Biochemist: The target is a protein kinase domain-containing protein from Rhizophagus irregularis, possibly just one domain of it: MSYSKNKLINDALNRSYALLDQNLNSDTFYELRKQILLDDESLTENEKSEAIIIITKIYDYDKLLFNEGTKRICENCNQECLAITYCEYCVRNYLKVKFSNWTSGNVIIDNLIQECQMKTIVPHLIPEWIPYNNLQNIEYLTKGGFSEIYMAIWIDGYFIGWNTERQQLKRYGAHGVVLKRLENVENANQNWIEEVCNLNIKTVDKLI

The starting design is a 79-residue minibinder: SLEELRERMVEAAEEMEESGDYTDEDIAEELARMIAEEEYESNGSPAYDSDGGNIQYKLQPILDENGELIWILVPFNIQ

A model of the two together, with the target as the first chain:
Amino acid sequence: MSYSKNKLINDALNRSYALLDQNLNSDTFYELRKQILLDDESLTENEKSEAIIIITKIYDYDKLLFNEGTKRICENCNQECLAITYCEYCVRNYLKVKFSNWTSGNVIIDNLIQECQMKTIVPHLIPEWIPYNNLQNIEYLTKGGFSEIYMAIWIDGYFIGWNTERQQLKRYGAHGVVLKRLENVENANQNWIEEVCNLNIKTVDKLI
Amino acid sequence: SLEELRERMVEAAEEMEESGDYTDEDIAEELARMIAEEEYESNGSPAYDSDGGNIQYKLQPILDENGELIWILVPFNIQ
């Protein structure tokens, strides 16, 4: 996975990873990796700061995924939280107070999304209801064996992170998405919760 | 450009369909990967294809104008 547009930062991230024992616990691995990056003579101070933010986000993800690691007291809500780059309780509360602001028109879908949001691990994996009018340039691409596949532009874009000063989630802005229509939802996999809430991330291999 | 990406996506989907080895999910995932890869390249970073398994996406449901369920594959890069 590429972490930065800056090749020097990516090279430093790869070197710091390769230098460390992969059997270290997450807290120790993070602290040692941070020190390696701070000592890296190939990076400017700004590049070191960017690299450290990147590894801190990875560390936050790991801690929340496994519910393990060093905690801190959030300055805003005073709860003991795991993440450094945001407070998971503040993010979840931000989402919760907005539940009354949207609906899909289907209470089962609304509840599913809301339950997923209360279990969120990181901002960029937060599932949300996308109003149909927030999609532009919907274009047919192909029809597979069971479904039609389209491309579209999502105007607001996914949540990319948390702005602690403003206490708000930040959005990517307009970007492309793929739409896949299922022919019959009732015949689809009955494990929707697992596909939306618990296994919402998929890593894809290049197929061609 | 966006038109060039779309053309490459259509060609990739047609090749995958002709082979007969790919599900609709496989095709949608490859198309999402192509979007994410293009965005990374267009932002001025060098394209390194040697690590092509790092593109990620998430699934979300949506209802269309007729109330029918559609799955959205949202490609993303870590910020």

How does it sit?

Structural biologist: All structures and outcomes here are computed predictions, plausible but unmeasured. The binder's first helix lies against target T142 and M151, while D24 in its second helix hydrogen-bonds to the target's G145–S147 backbone. Its strands make backbone hydrogen bonds too, from Y57 to target K202, W71 to target K180 and L73 to target V178. Any residue numbered above 79 is the target's.

Biochemist: In the first strand, I62 rests against target I130 and Y132. What does I62V do?

Structural biologist: It is predicted to be harmless, with no gain, so the starting design remains the incumbent, our best so far. Valine keeps Y132 and loses I130, suggesting that isoleucine's extra carbon contributes little.

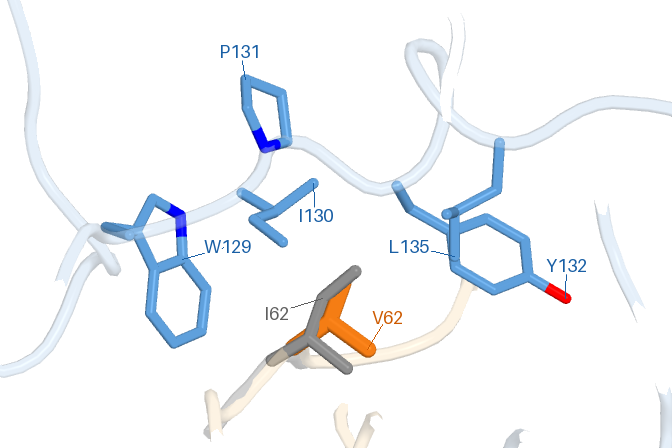
I62V near target I130 and Y132, with the old side chain gray, the new one orange and target residues blue. Only one of the repeated predictions is pictured each time, with dashes for its possible hydrogen bonds; the text follows the consensus of the predictions, so the two can differ.

Biochemist: L31, in the second helix, grazes target L141, I149 and V178. How about L31N?

Structural biologist: Predicted affinity is lower. Asparagine does contact L141, but its polar amide probably finds poor partners in this hydrophobic patch.

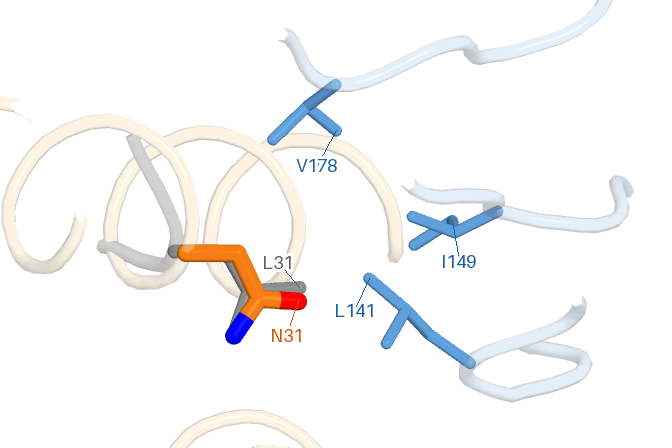
L31N with target L141, I149 and V178.

Biochemist: And Q56R/I72P? Q56, in the first strand, touches target I201; I72, in the second, nestles among I130, L135, V177 and L179.

Structural biologist: This variant scores far below the incumbent and cannot be placed reliably on the target. Proline may disrupt the strand's backbone pairing, though the mutations are not separated.

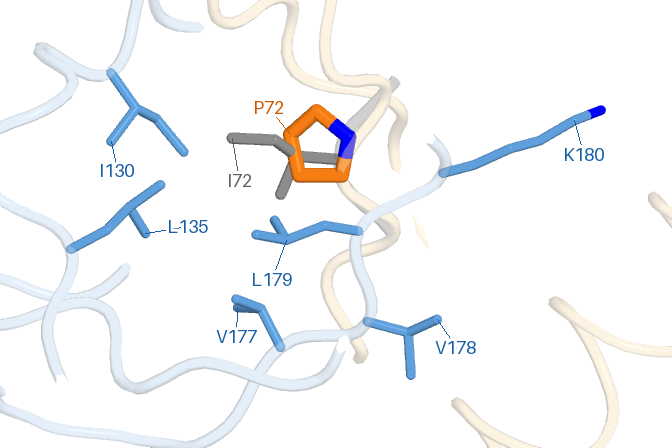
I72P with target I130, L135, V177 and L179.

Biochemist: Binder E39 hydrogen-bonds to target Y172, while loop residues S45 and E65 touch target K5 and Y132. What about E39G/S45P/E65M?

Structural biologist: It is predicted to bind much more weakly. Glycine gives up Y172, proline lies against Y172 and H175, and methionine keeps Y132. Losing a hydrogen bond while loosening the second helix could explain it, but any of the mutations may contribute.

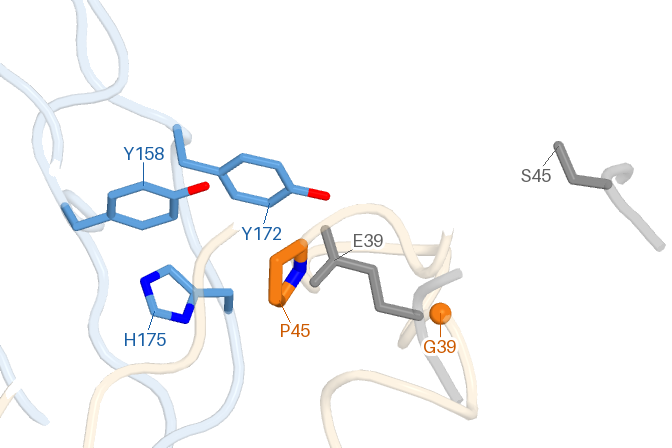
S45P and E39G near target Y172 and H175, with the old binder laid onto the new pose.

Biochemist: In the first helix, E17 hydrogen-bonds to target T142. How does E17Y fare?

Structural biologist: It underperforms in silico. Tyrosine leans on G144 instead, apparently a poor exchange for the polar contact.

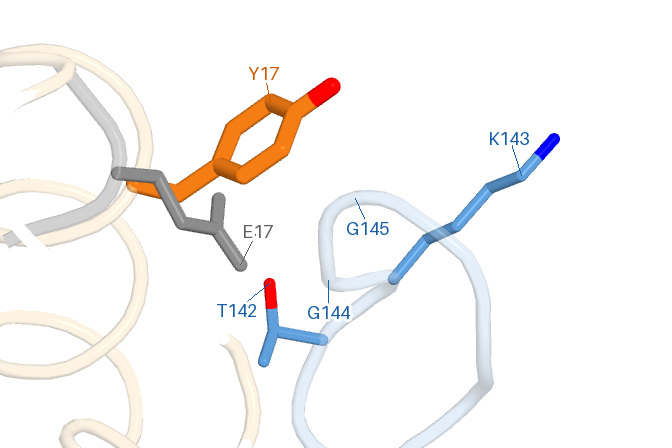
E17Y with target T142 and G144.

Biochemist: R33, in the second helix, lies against target K206 despite their like charges, and E65 touches Y132. What happens with R33D/E65D?

Structural biologist: Predicted affinity is far lower. D33 has no lasting contact, D65 keeps Y132, and binder V74 leaves Y158. Arginine's packing may outweigh the repulsion, and aspartate suits helices poorly, but E65D could share the blame.

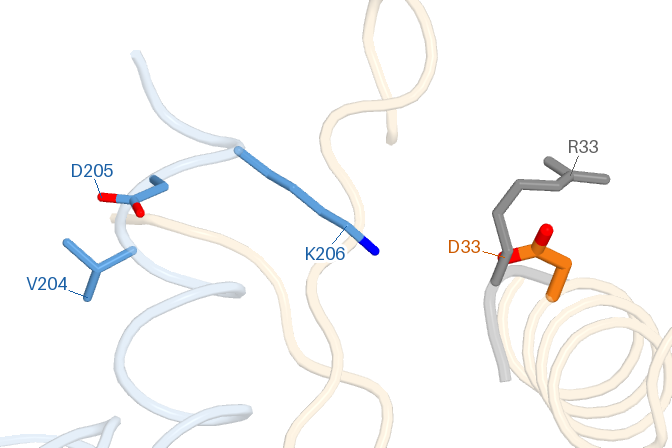
R33D with target V204, D205 and K206.

Biochemist: On the same helix, I35 covers target G176 and V177. And I35M?

Structural biologist: It scores below the incumbent. Methionine keeps those contacts and reaches target M151, which binder M9 then loses. Contacts appear elsewhere too, so competition for M151 is only a tentative explanation.

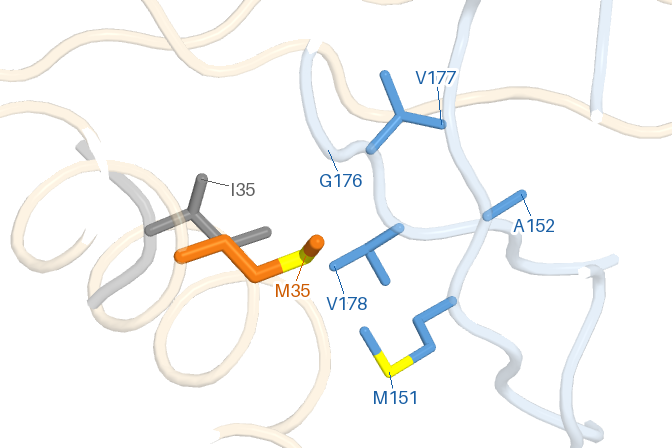
I35M with target M151, G176 and V177.

Biochemist: M16 reaches from the first helix to target L207 and I208. What does M16I change?

Structural biologist: Predicted affinity is about the same, and the incumbent stays. Isoleucine loses those contacts while binder P61 meets V196, so methionine's packing seems dispensable or offset.

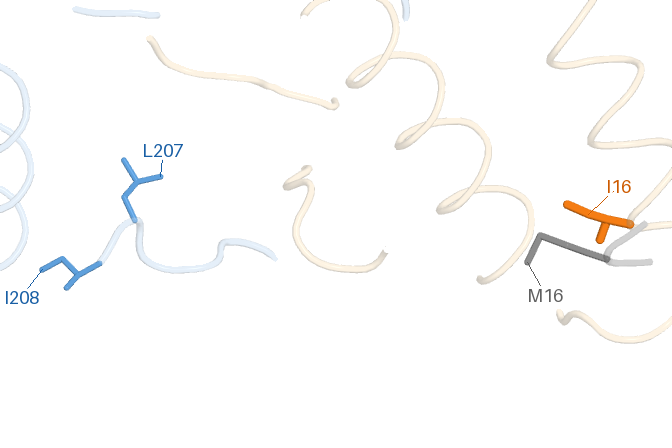
M16I with target L207 and I208.

Biochemist: Back to I62, against target I130 and Y132. What about I62S?

Structural biologist: It is predicted to bind more tightly and becomes the incumbent. Serine hydrogen-bonds to the I130 backbone, while binder I70 picks up Y132 and P61 meets V196. Since shrinking to valine made no real difference, the small polar side chain probably matters more than trimming alone.

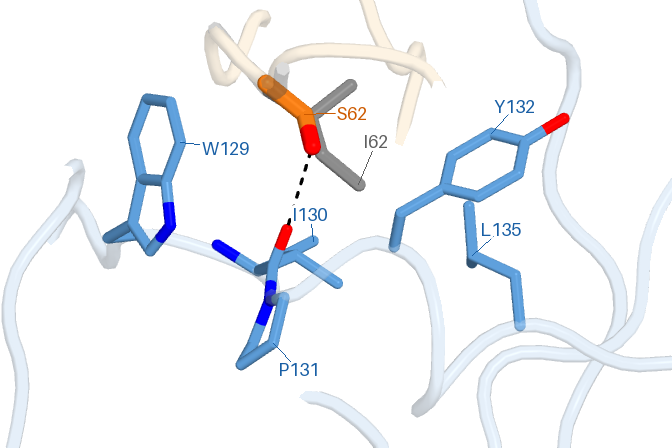
I62S with target I130, P131 and Y132.

Biochemist: L73 pairs its backbone with target V178. How does L73F do?

Structural biologist: It scores level with the incumbent and is not kept. The pairing survives and the ring lies across V178 and K180, with no evident benefit.

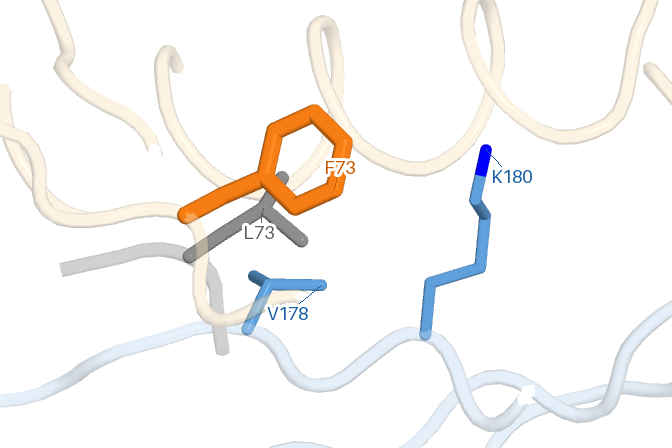
L73F with target V178 and K180.

Biochemist: Q60, in the first strand, hydrogen-bonds to the target's E128 backbone and touches I130. I72 sits among I130, L135, V177 and L179. What about Q60D/I72V?

Structural biologist: The pair outperforms the incumbent in silico and replaces it. Both positions keep their contacts, and binder P61 gains backbone pairing with I130. Shorter side chains may let the strand settle, outweighing D60's like charge near E128 and losses such as binder E25's salt bridge to K202. Neither mutation can be credited alone.

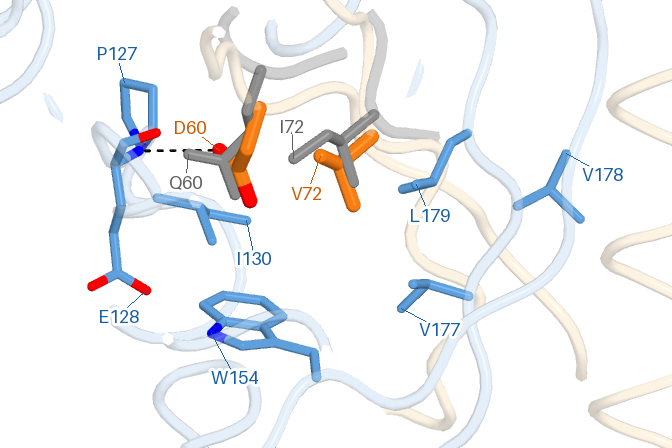
Q60D and I72V with target E128, I130, V177 and L179.

Biochemist: Consider S42Q/W71L/L73F. Helical S42 has no lasting contact. W71 pairs with target K180 and touches L182, W192, E195 and V196, while L73 pairs with and rests on V178.

Structural biologist: Predicted affinity is higher, making this the incumbent. Q42 brushes target K5, L71 keeps its pairing and W192, and F73 adds packing against K180. Binder M16 and Y22 also engage the target's end around L207. L73F alone was neutral earlier, so the gain may reflect redistributed bulk along the strand, though its source is not isolated.

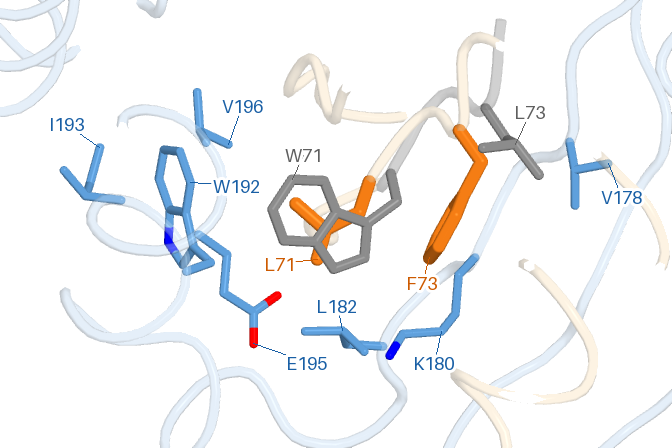
W71L and L73F with target V178, K180 and W192.

Biochemist: Helical E29 touches target V204, and loop residue S50 skims target Y3 and I58. And E29R/S50E?

Structural biologist: It is predicted to be harmless but is not carried forward. Neither new side chain holds on to the target. Binder M16 and Y22 lose their contacts, perhaps balanced by gains such as E17's hydrogen bond to T142.

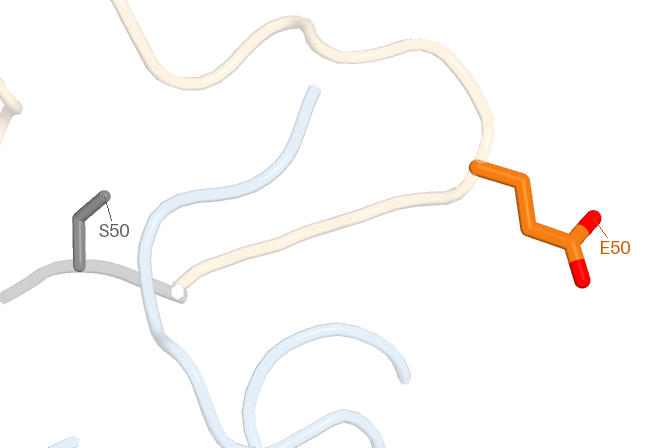
S50E, with the old binder laid onto the new pose and no target residue near enough to draw.

Biochemist: In the second strand, E68 lies against target R181. What does E68R do?

Structural biologist: Predicted affinity barely moves, so the incumbent stands. Arginine forms a salt bridge with E148 and hydrogen-bonds to the L182 backbone, but repulsion from R181 may cancel the benefit.

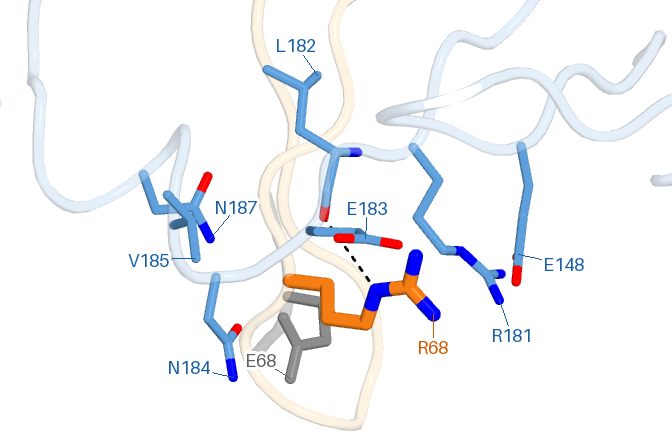
E68R with target E148, R181 and L182.

Biochemist: What about G52L/Y57W/K58H? Loop residue G52 grazes target Y3. Y57 pairs with K202 and touches V204, while K58 touches L125, hydrogen-bonds to the I126 backbone and forms a salt bridge with E128.

Structural biologist: Together they are predicted to be harmful. L52 finds no stable partner, W57 trades its pairing for contact with L199, and H58 bonds to the H124 backbone but lacks the salt bridge. The lost pairing and charge are plausible causes, without singling out a mutation.

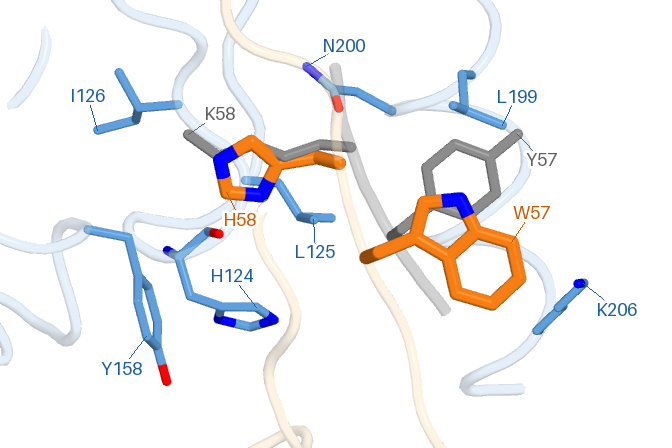
Y57W and K58H with target H124, L125 and L199.

Biochemist: D64, in the first strand, touches target Y132 and forms a salt bridge with R181. And D64E?

Structural biologist: It is predicted to bind more weakly. Glutamate keeps both interactions, although binder E65 leaves Y132. The extra length may disturb the adjoining loop, but the contacts explain little.

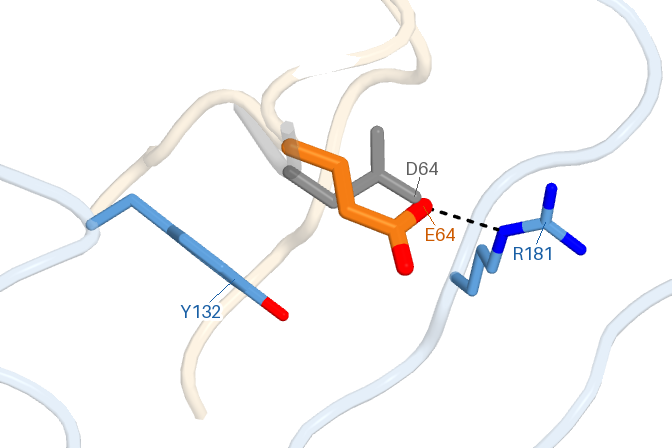
D64E with target Y132 and R181.

Biochemist: With S62 bonded to the target's I130 backbone and D64 engaging Y132 and R181, how does S62E/D64G fare?

Structural biologist: It scores far below the incumbent. The binder shifts, E62 only skims Y132, and G64 makes no lasting contact. Losing the hydrogen bond and salt bridge together probably unseats this stretch.

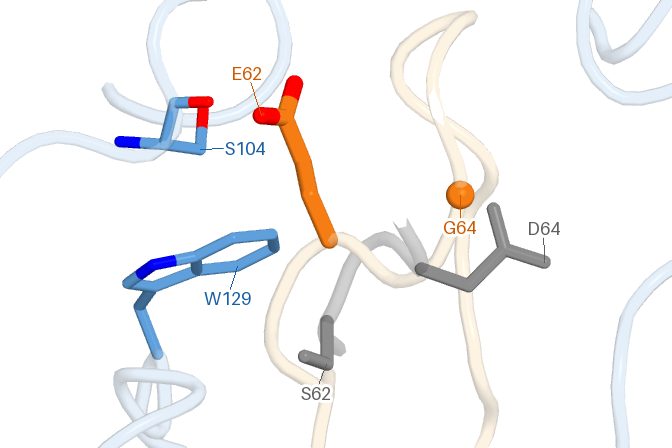
S62E and D64G with target S104 and W129, the old binder laid onto the new pose.

Biochemist: Which design is best overall?

Structural biologist: The one carrying S42Q/Q60D/I62S/W71L/I72V/L73F, which has a confidently modelled interface and is predicted to bind far more tightly than the start: SLEELRERMVEAAEEMEESGDYTDEDIAEELARMIAEEEYEQNGSPAYDSDGGNIQYKLDPSLDENGELILVFVPFNIQ

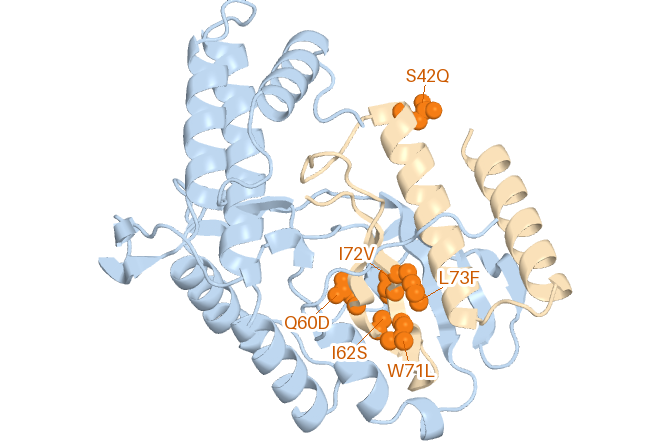
The final complex, with the target pale blue, the binder pale orange and side chains that differ from the start as orange spheres.

Biochemist: So what does this target want from a binder?

Structural biologist: The predictions favor backbone pairing, from binder positions 57, 61, 69, 71 and 73 to target K202, I130, L182, K180 and V178. Along these strands they favor serine at 62, bonding to I130, and aspartate over glutamate at 64, facing R181. Aspartate at 60 with valine at 72, and leucine at 71 with phenylalanine at 73 and glutamine at 42, are supported only as combinations. On the helices, they favor glutamate at 17 and hydrophobic leucine and isoleucine at 31 and 35. D24 retains its hydrogen bonds, though no variant probes it.

They disfavor a polar amide at 31, an aromatic ring at 17 and longer side chains at 35 or 64. Less certainly, since these mutations come in groups, they argue against proline at 72, glycine at 39 or 64, acidic residues at 33 or 62, and replacing Y57 and K58. Extra contacts alone do not reliably raise predicted affinity; side chains that fit while preserving the strand pairing appear to matter more.